Client: The target is a DUF3303 domain-containing protein from a Candidatus Bathyarchaeota archaeon.

Target sequence: MEENIVKYIWHWEWKMDDMEQENLIGARFQEELEKTPEKFPKMLTKTCFTGRCKGFRLIEADTEEQLKNLVAIWWPTEDWKLEPFLDNDEVMQKAFQEYVQA

Starting antibody Fv, each chain numbered sequentially: VH: EVQLQESGAELMKPGASVKISCKATGYTFTDYDMEWIKQRPGHSLEWIGEINIRFRMLYYNEKVKGKVTFTADASSNTAYMQLSSLTSEDSAVYYCAREKNYIDYWGQGTTLTVSS VL: DIELTQSPATLSVTPGDSVSLSCRASQSIGRVLHWYQQKSHESPRLLIKYASDLVSGIPSRFSGSGSGTDFTLSINSVETEDFGVYFCQQSLQELLTFGGGTKLDIK

Modelled complex:
């Protein structure tokens, strides 16, 4: 079965306005990323705040399991939304290669 | 072998602007973030900010808001930091550093001296 | 902001001594702390990532330990090439911060 690599804008918002609890979960998450990176999506960027308690991060997932694992770590403190997107340069480069070879 | 080569030392007057370059070799430029760090004589290292090269996302330390601008040219594998409205407090060594989860390689540093 | 406090500020030792350098975080950062060495007139060099993971090519006399708020860099049997300044750095938050440094001097 062919892997389906998908990029997402991971929108997040704190359920509780508690930075210390967010930091504790964040530290756990970064340790798990270092130990078992294959369990999670690739973090393409650092997080970007769009408000006091909300923001987004770009990620790339190889499997649904990676997305489930990401959500499971953060669900106690965050609401989230995953919005798929296409990297224009990557898509256009692939389309050009296929066009030239056709 | 990873190398970050910064531009040479600069002697500037107050109120001027300067652009420091950081040319990357030995790796895929777009796969890593580029950090910028300031070190004044007798002081510790101070994070200025970063640019995500692939997506051009910019992160600035609030202390340097309005002072600093990051850019990059992927065709030349070069990151840039521009400092504006220079004062004597901007006299320091400025490092670029490669980062993916942690900083692993540093440039040689660019000494900036601002004197009246 | 996560503040990192290093102690002592200066540590004078004779080659062959074993030393421990302290870094304390103002709030828990798990193990998301890294150690750098800066020799005179040089840029910093990464020694240890994630509190205790020795970087490839760094001598085994260096080790790191700690979690949460208290971290230690240890050098077993200091050599003359080890003198310089050591910085801890956290990357848990997007605002990266460094400790004030510990200068390791020859006695």
């Amino acid at each position: 079965m062919e892997e389906n690599i998908v990029k997402y804008i991971w929108h997040w918002e704190w359920k509780m306005d508690d930075m210390e609890q967010e930091n504790l979960i964040g530290a756990r998450f970064q340790e798990e990323l270092e130990k078992t990176p294959e369990k999670f999506p690739k973090m393409l960027t650092k997080t970007c705040f769009t408000g006091r308690c909300k923001g987004f991060r770009l990620i790339e997932a190889d499997t649904e399991e990676q997305l489930k694992n990401l959500v499971a770590i953060w669900w106690p403190t965050e609401d989230w939304k995953l919005e798929p997107f296409l990297d224009n340069d990557e898509v256009m480069q692939k389309a050009f290669q296929e066009y030239v070879q056709a | 072998e990873v190398q970050l080569q910064e531009s040479g030392a600069e002697l500037m007057k107050p109120g001027a602007s300067v652009k420091i370059s950081c040319k990357a070799t030995g790796y895929t430029f777009t796969d890593y973030d580029m950090e910028w760090i300031k070190q004044r004589p007798g002081h510790s290292l101070e994070w200025i900010g970063e640019i995500n090269i692939r997506f051009r996302m910019l992160y600035y330390n609030e202390k340097v808001k309005g002072k600093v601008t990051f850019t990059a040219d992927a065709s030349s594998n070069t990151a840039y930091m521009q400092l504006s409205s220079l004062t004597s407090e901007d006299s320091a060594v400025y490092y670029c550093a490669r980062e993916k989860n942690y900083i692993d390689y540093w440039g040689q540093g660019t000494t900036l001296t601002v004197s009246s | 902001d996560i503040e990192l406090t290093q102690s002592p500020a200066t540590l004078s030792v004779t080659p062959g001594d074993s030393v421990s350098l302290s870094c304390r975080a103002s709030q828990s950062i798990g193990r998301v702390l890294h150690w750098y060495q800066q020799k005179s007139h040089e840029s910093p060099r990464l020694l240890i990532k994630y509190a205790s993971d020795l970087v490839s090519g760094i001598p085994s006399r260096f080790s790191g330990s700690g979690s949460g708020t208290d971290f230690t860099l240890s050098i077993n049997s200091v050599e003359t090439e080890d003198f310089g300044v050591y910085f801890c750095q956290q990357s848990l938050q997007e605002l990266l911060t460094f400790g004030g440094g510990t200068k390791l001097d020859i006695k």

Consultant: Every structure and binding effect discussed here is computed, not measured.

Client: Light Q93, in CDR-L3, only grazes target M19 and N23. Does Q93W gain affinity?

Consultant: Yes, predicted affinity improves, and this design becomes the running best. The tryptophan packs against target E22, N23, T47 and F49 and hydrogen-bonds to N23. Its broad ring probably covers surface that glutamine leaves open, outweighing some lost heavy-chain polar contacts.

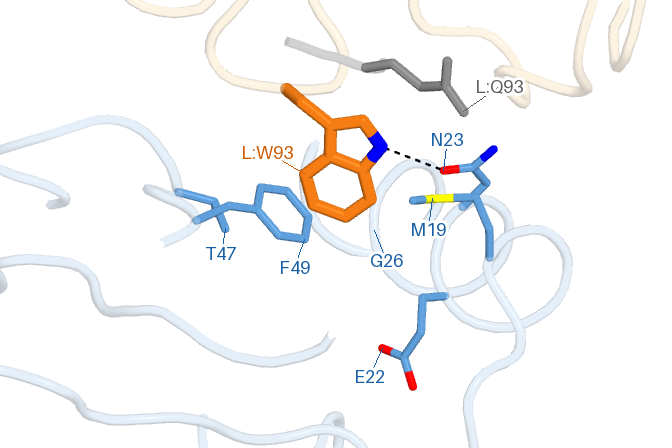
Light Q93W near target E22, N23, T47 and F49, with the old side chain gray, the new one orange and target residues blue. The close-ups each come from a single predicted structure, whose polar contacts are dashed; some don't hold up in repeat predictions, and the text doesn't count them.

Client: Heavy R56, in CDR-H2, rests on the target's Q93 and makes backbone hydrogen bonds with target Q93 and Q97. Is R56G beneficial, detrimental or neutral?

Consultant: Neutral, by prediction, so the running best stands. Glycine keeps no steady contact, suggesting that those interactions are dispensable or offset by small gains elsewhere.

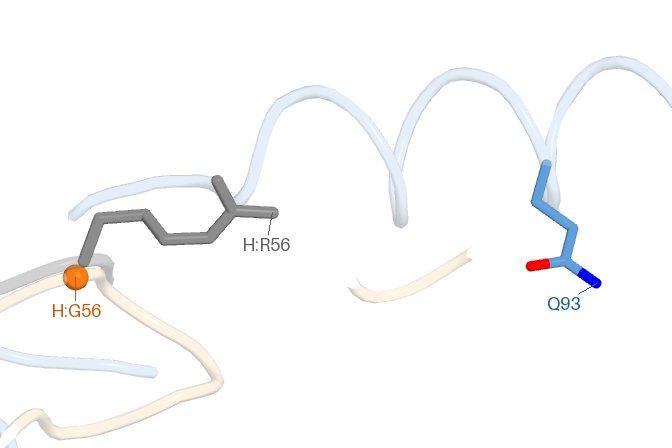
Heavy R56G beside target Q93.

Client: Light V32, in CDR-L1, sits against target A27 and Q30. Does V32G loosen the binder's hold?

Consultant: Yes, the predicted hold is greatly reduced. Glycine loses that packing, and neighboring light R31 loses its backbone hydrogen bond to target E31. Valine probably both fills space against the helix and steadies the loop.

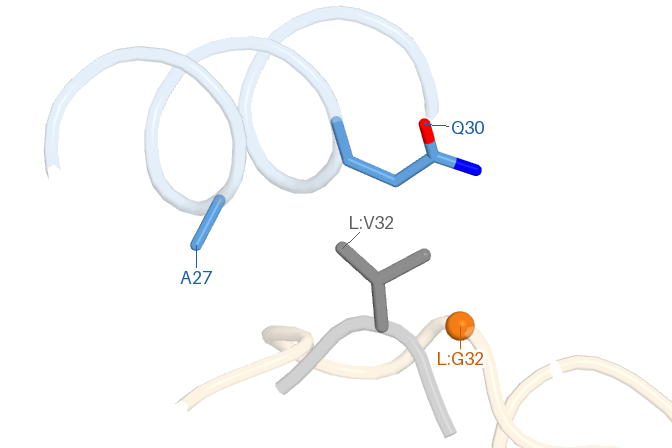
Light V32G beside target A27 and Q30.

Client: Heavy E99, in CDR-H3, forms a salt bridge with target K46. Is E99Y likely to harm binding?

Consultant: No, it is predicted to help, and joins light W93 in the running best. The tyrosine has no steady target contact, but heavy Y102 now packs on target E34, and light W93 gains contacts with target G26 and Q30. The benefit may be indirect, through a better-seated loop.

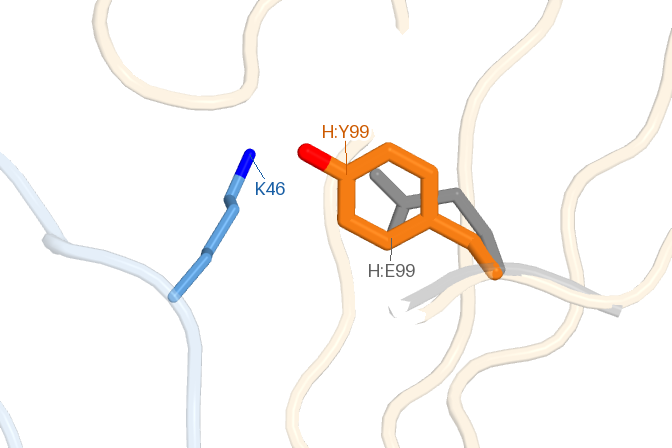
Heavy E99Y near target K46.

Client: Light W93 now touches target E22, N23, G26, T47, F49 and W74, with hydrogen bonds to N23 and, through backbone, Q30. Explain what W93E does to binding.

Consultant: It severely impairs predicted binding. Glutamate finds no lasting contact. A smaller, charged side chain presumably cannot substitute for a ring in this partly aromatic patch.

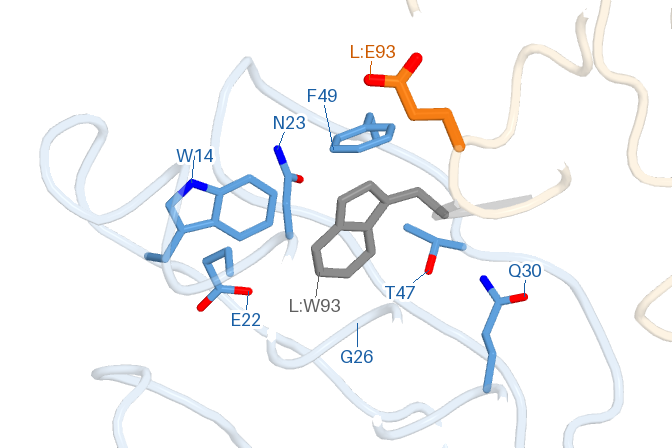
Light W93E among target E22, N23, G26, Q30, T47 and F49.

Client: Light S91, in CDR-L3, makes a backbone hydrogen bond with target Q30. What does S91N do to affinity?

Consultant: Nothing meaningful; computed affinity holds steady. Asparagine keeps the bond, which probably depends little on the side chain. The running best keeps serine.

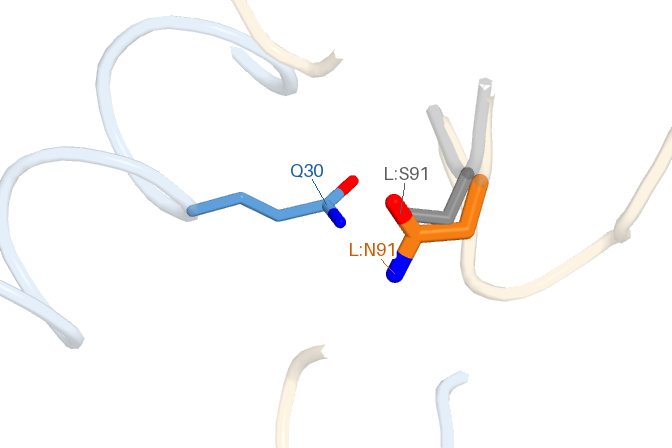
Light S91N beside target Q30.

Client: Light R31, in CDR-L1, lies against target E31 and shares a backbone hydrogen bond with it. Does R31Y gain affinity?

Consultant: No, predicted affinity falls sharply. Tyrosine makes no steady contact, and CDR-L3 loses hydrogen bonds to target Q30 and T47. A flexible, positive side chain likely suits this acidic stretch of helix better than a rigid ring.

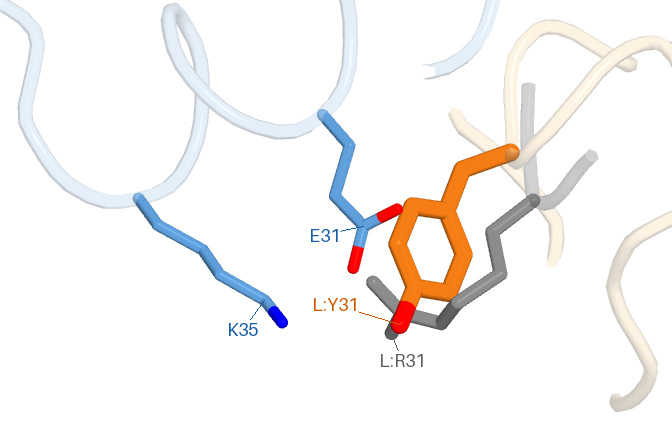
Light R31Y near target E31 and K35.

Client: Heavy F55, in CDR-H2, nestles against target L44, T45, L58 and F85. Which label fits F55Y: beneficial, detrimental or neutral?

Consultant: Neutral in the predictions, so it is not carried forward. Tyrosine preserves the packing and adds hydrogen bonds to target K7 and D87, while CDR-L3 loses contacts with target T47. The new bonds may only repay that loss and the cost of taking the hydroxyl out of water.

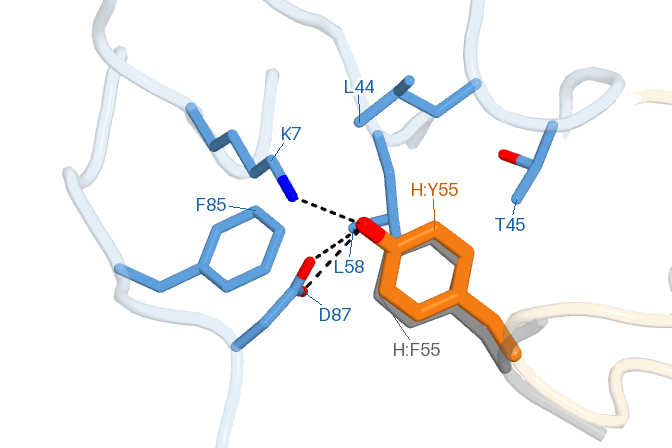
Heavy F55Y among target K7, L44, T45, L58, F85 and D87.

Client: Heavy N52, also in CDR-H2, hydrogen-bonds to the backbone of target L44. Does N52L weaken the hold?

Consultant: Yes, the modelled hold is reduced. Leucine packs on target K46, but its hydrocarbon side chain cannot make that hydrogen bond, and heavy M57 loses contact with target F56. The bond may help position the loop.

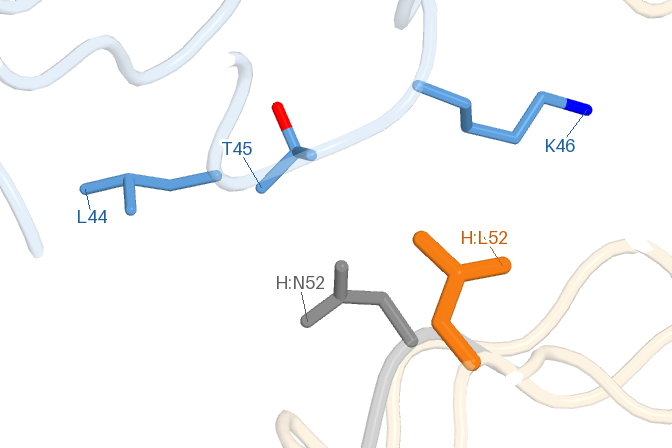
Heavy N52L beside target L44, T45 and K46.

Client: Heavy K100, in CDR-H3, just brushes target K42. Is K100G likely to be harmful?

Consultant: No, it is predicted to be neutral, and the running best stays. Glycine has no steady contact, but a passing touch between lysines probably offers little to lose.

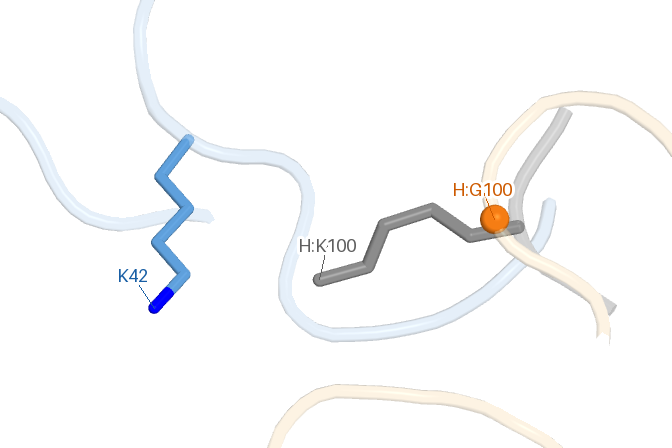
Heavy K100G near target K42.

Client: Light Y50, in CDR-L2, lies along target Q30, E31 and E34. Explain what Y50L does to binding.

Consultant: It leaves predicted binding essentially unchanged and is not kept. Leucine still covers target E31 and E34, and light D53 gains a salt bridge with target K35. Moderate bulk seems sufficient here, perhaps helped by that bridge.

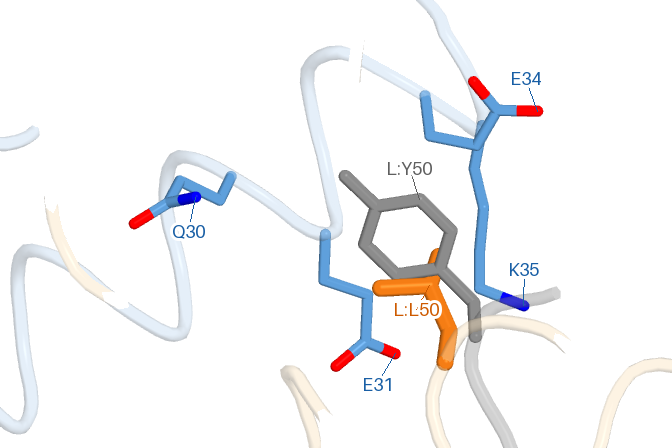
Light Y50L near target Q30, E31, E34 and K35.

Client: Light S28, in CDR-L1, skims target N23 and L24. What does S28T do to affinity?

Consultant: Nothing meaningful is predicted, so serine stays. Threonine packs against target L24, but the added contact is probably too slight to matter.

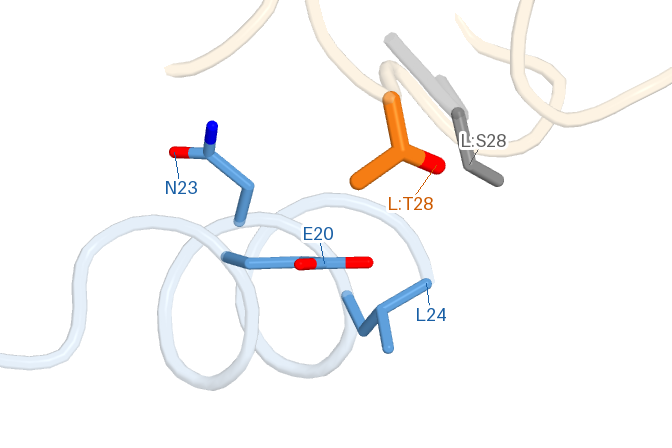
Light S28T near target E20, N23 and L24.

Client: Starting from that same lightly touching serine, does light S28L gain affinity?

Consultant: No, predicted affinity is about the same, as is the running best. Leucine reaches target E20 and L24. With neither replacement helping, this looks like an edge position where extra packing earns little.

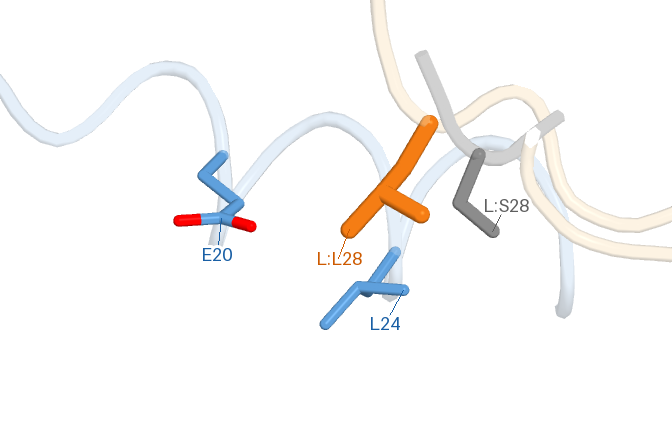
Light S28L beside target E20 and L24.

Client: Return to heavy N52 and its bond to the target L44 backbone. Is N52T beneficial, detrimental or neutral?

Consultant: Detrimental, the predictions say. Threonine is polar but makes no steady contact, while heavy F55 slips from target L58 and heavy M57 from target F56. Both replacements lose the hydrogen bond, suggesting that asparagine's reach and amide geometry matter.

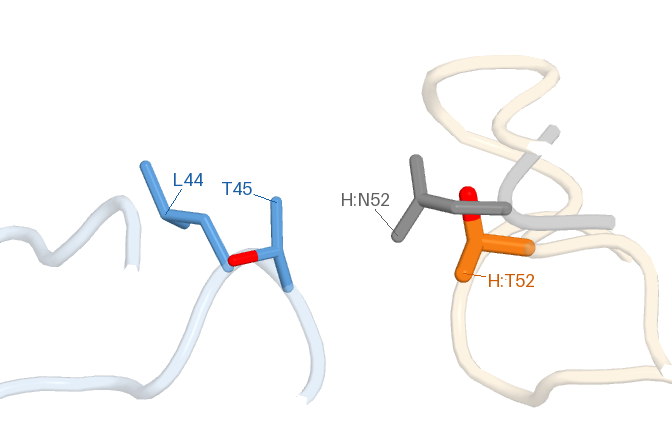
Heavy N52T beside target L44 and T45.

Client: Light W93 spans the target from E22 and N23 to F49 and W74. With heavy Y99 present, does restoring glutamine through W93Q loosen the hold?

Consultant: Yes, the predicted hold is much weaker. Glutamine makes no lasting contact, and light E94 loses its hydrogen bond to target T47 and salt bridge with target R57. An uncharged side chain also fares badly, so glutamate's charge is unlikely to be the whole explanation for W93E.

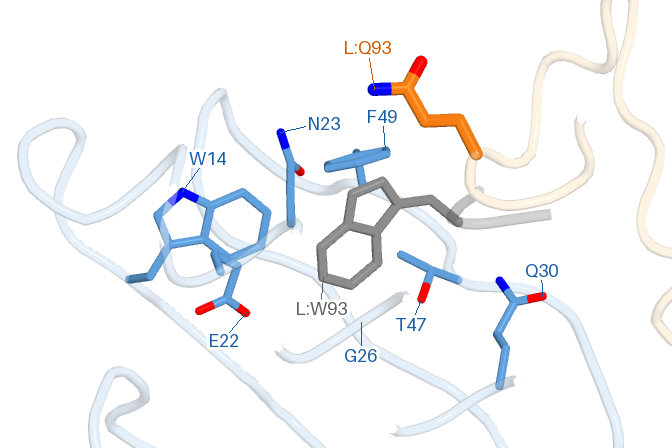
Light W93Q among target E22, N23, G26, Q30, T47 and F49.

Client: Given that same broad tryptophan contact, is light W93G likely to be harmful?

Consultant: Yes, it is predicted to be very harmful. Glycine merely grazes target K46, and heavy Y102 and light Y50 also lose packing on the target helix. Every replacement of this tryptophan gives up its large ring, which appears to anchor the surrounding interface.

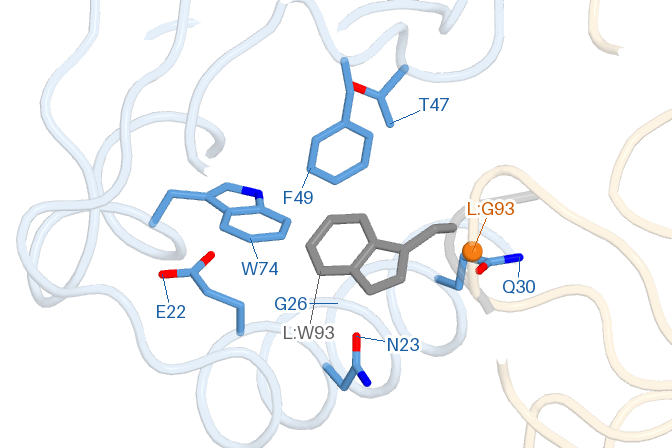
Light W93G among target E22, N23, G26, Q30, T47, F49 and W74.

Client: Which design is best overall?

Consultant: The one carrying light Q93W and heavy E99Y. It is predicted to bind far better than the start, though confidence in its interface is only moderate.

Final sequence: VH: EVQLQESGAELMKPGASVKISCKATGYTFTDYDMEWIKQRPGHSLEWIGEINIRFRMLYYNEKVKGKVTFTADASSNTAYMQLSSLTSEDSAVYYCARYKNYIDYWGQGTTLTVSS VL: DIELTQSPATLSVTPGDSVSLSCRASQSIGRVLHWYQQKSHESPRLLIKYASDLVSGIPSRFSGSGSGTDFTLSINSVETEDFGVYFCQQSLWELLTFGGGTKLDIK

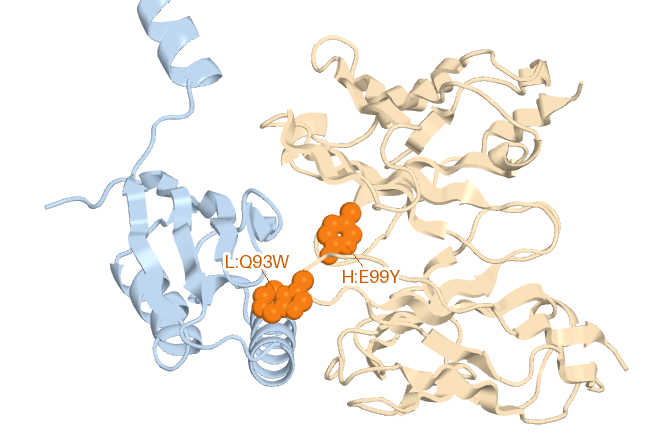
The final complex, with the target pale blue, the binder pale orange and side chains that differ from the start as orange spheres.

Client: What does this target want from a binder?

Consultant: Above all, the predictions favor tryptophan at light 93, bridging the target helix around N23 and the strand carrying F49. Along that helix they favor a compact hydrophobic valine at light 32, against target A27 and Q30, and a long, positive arginine at light 31, against target E31.

On the heavy chain, they favor asparagine at 52 for the target L44 backbone, and tyrosine over glutamate at 99, apparently for indirect reasons. Phenylalanine and tyrosine serve equally at 55, against target L58 and F85. Light 28, 50 and 91 and heavy 56 and 100 tolerate the replacements tried, without predicted gain.

The predictions argue against small or polar substitutes for the light 93 ring, glycine at light 32, tyrosine at light 31, and anything that sacrifices the heavy 52 hydrogen bond.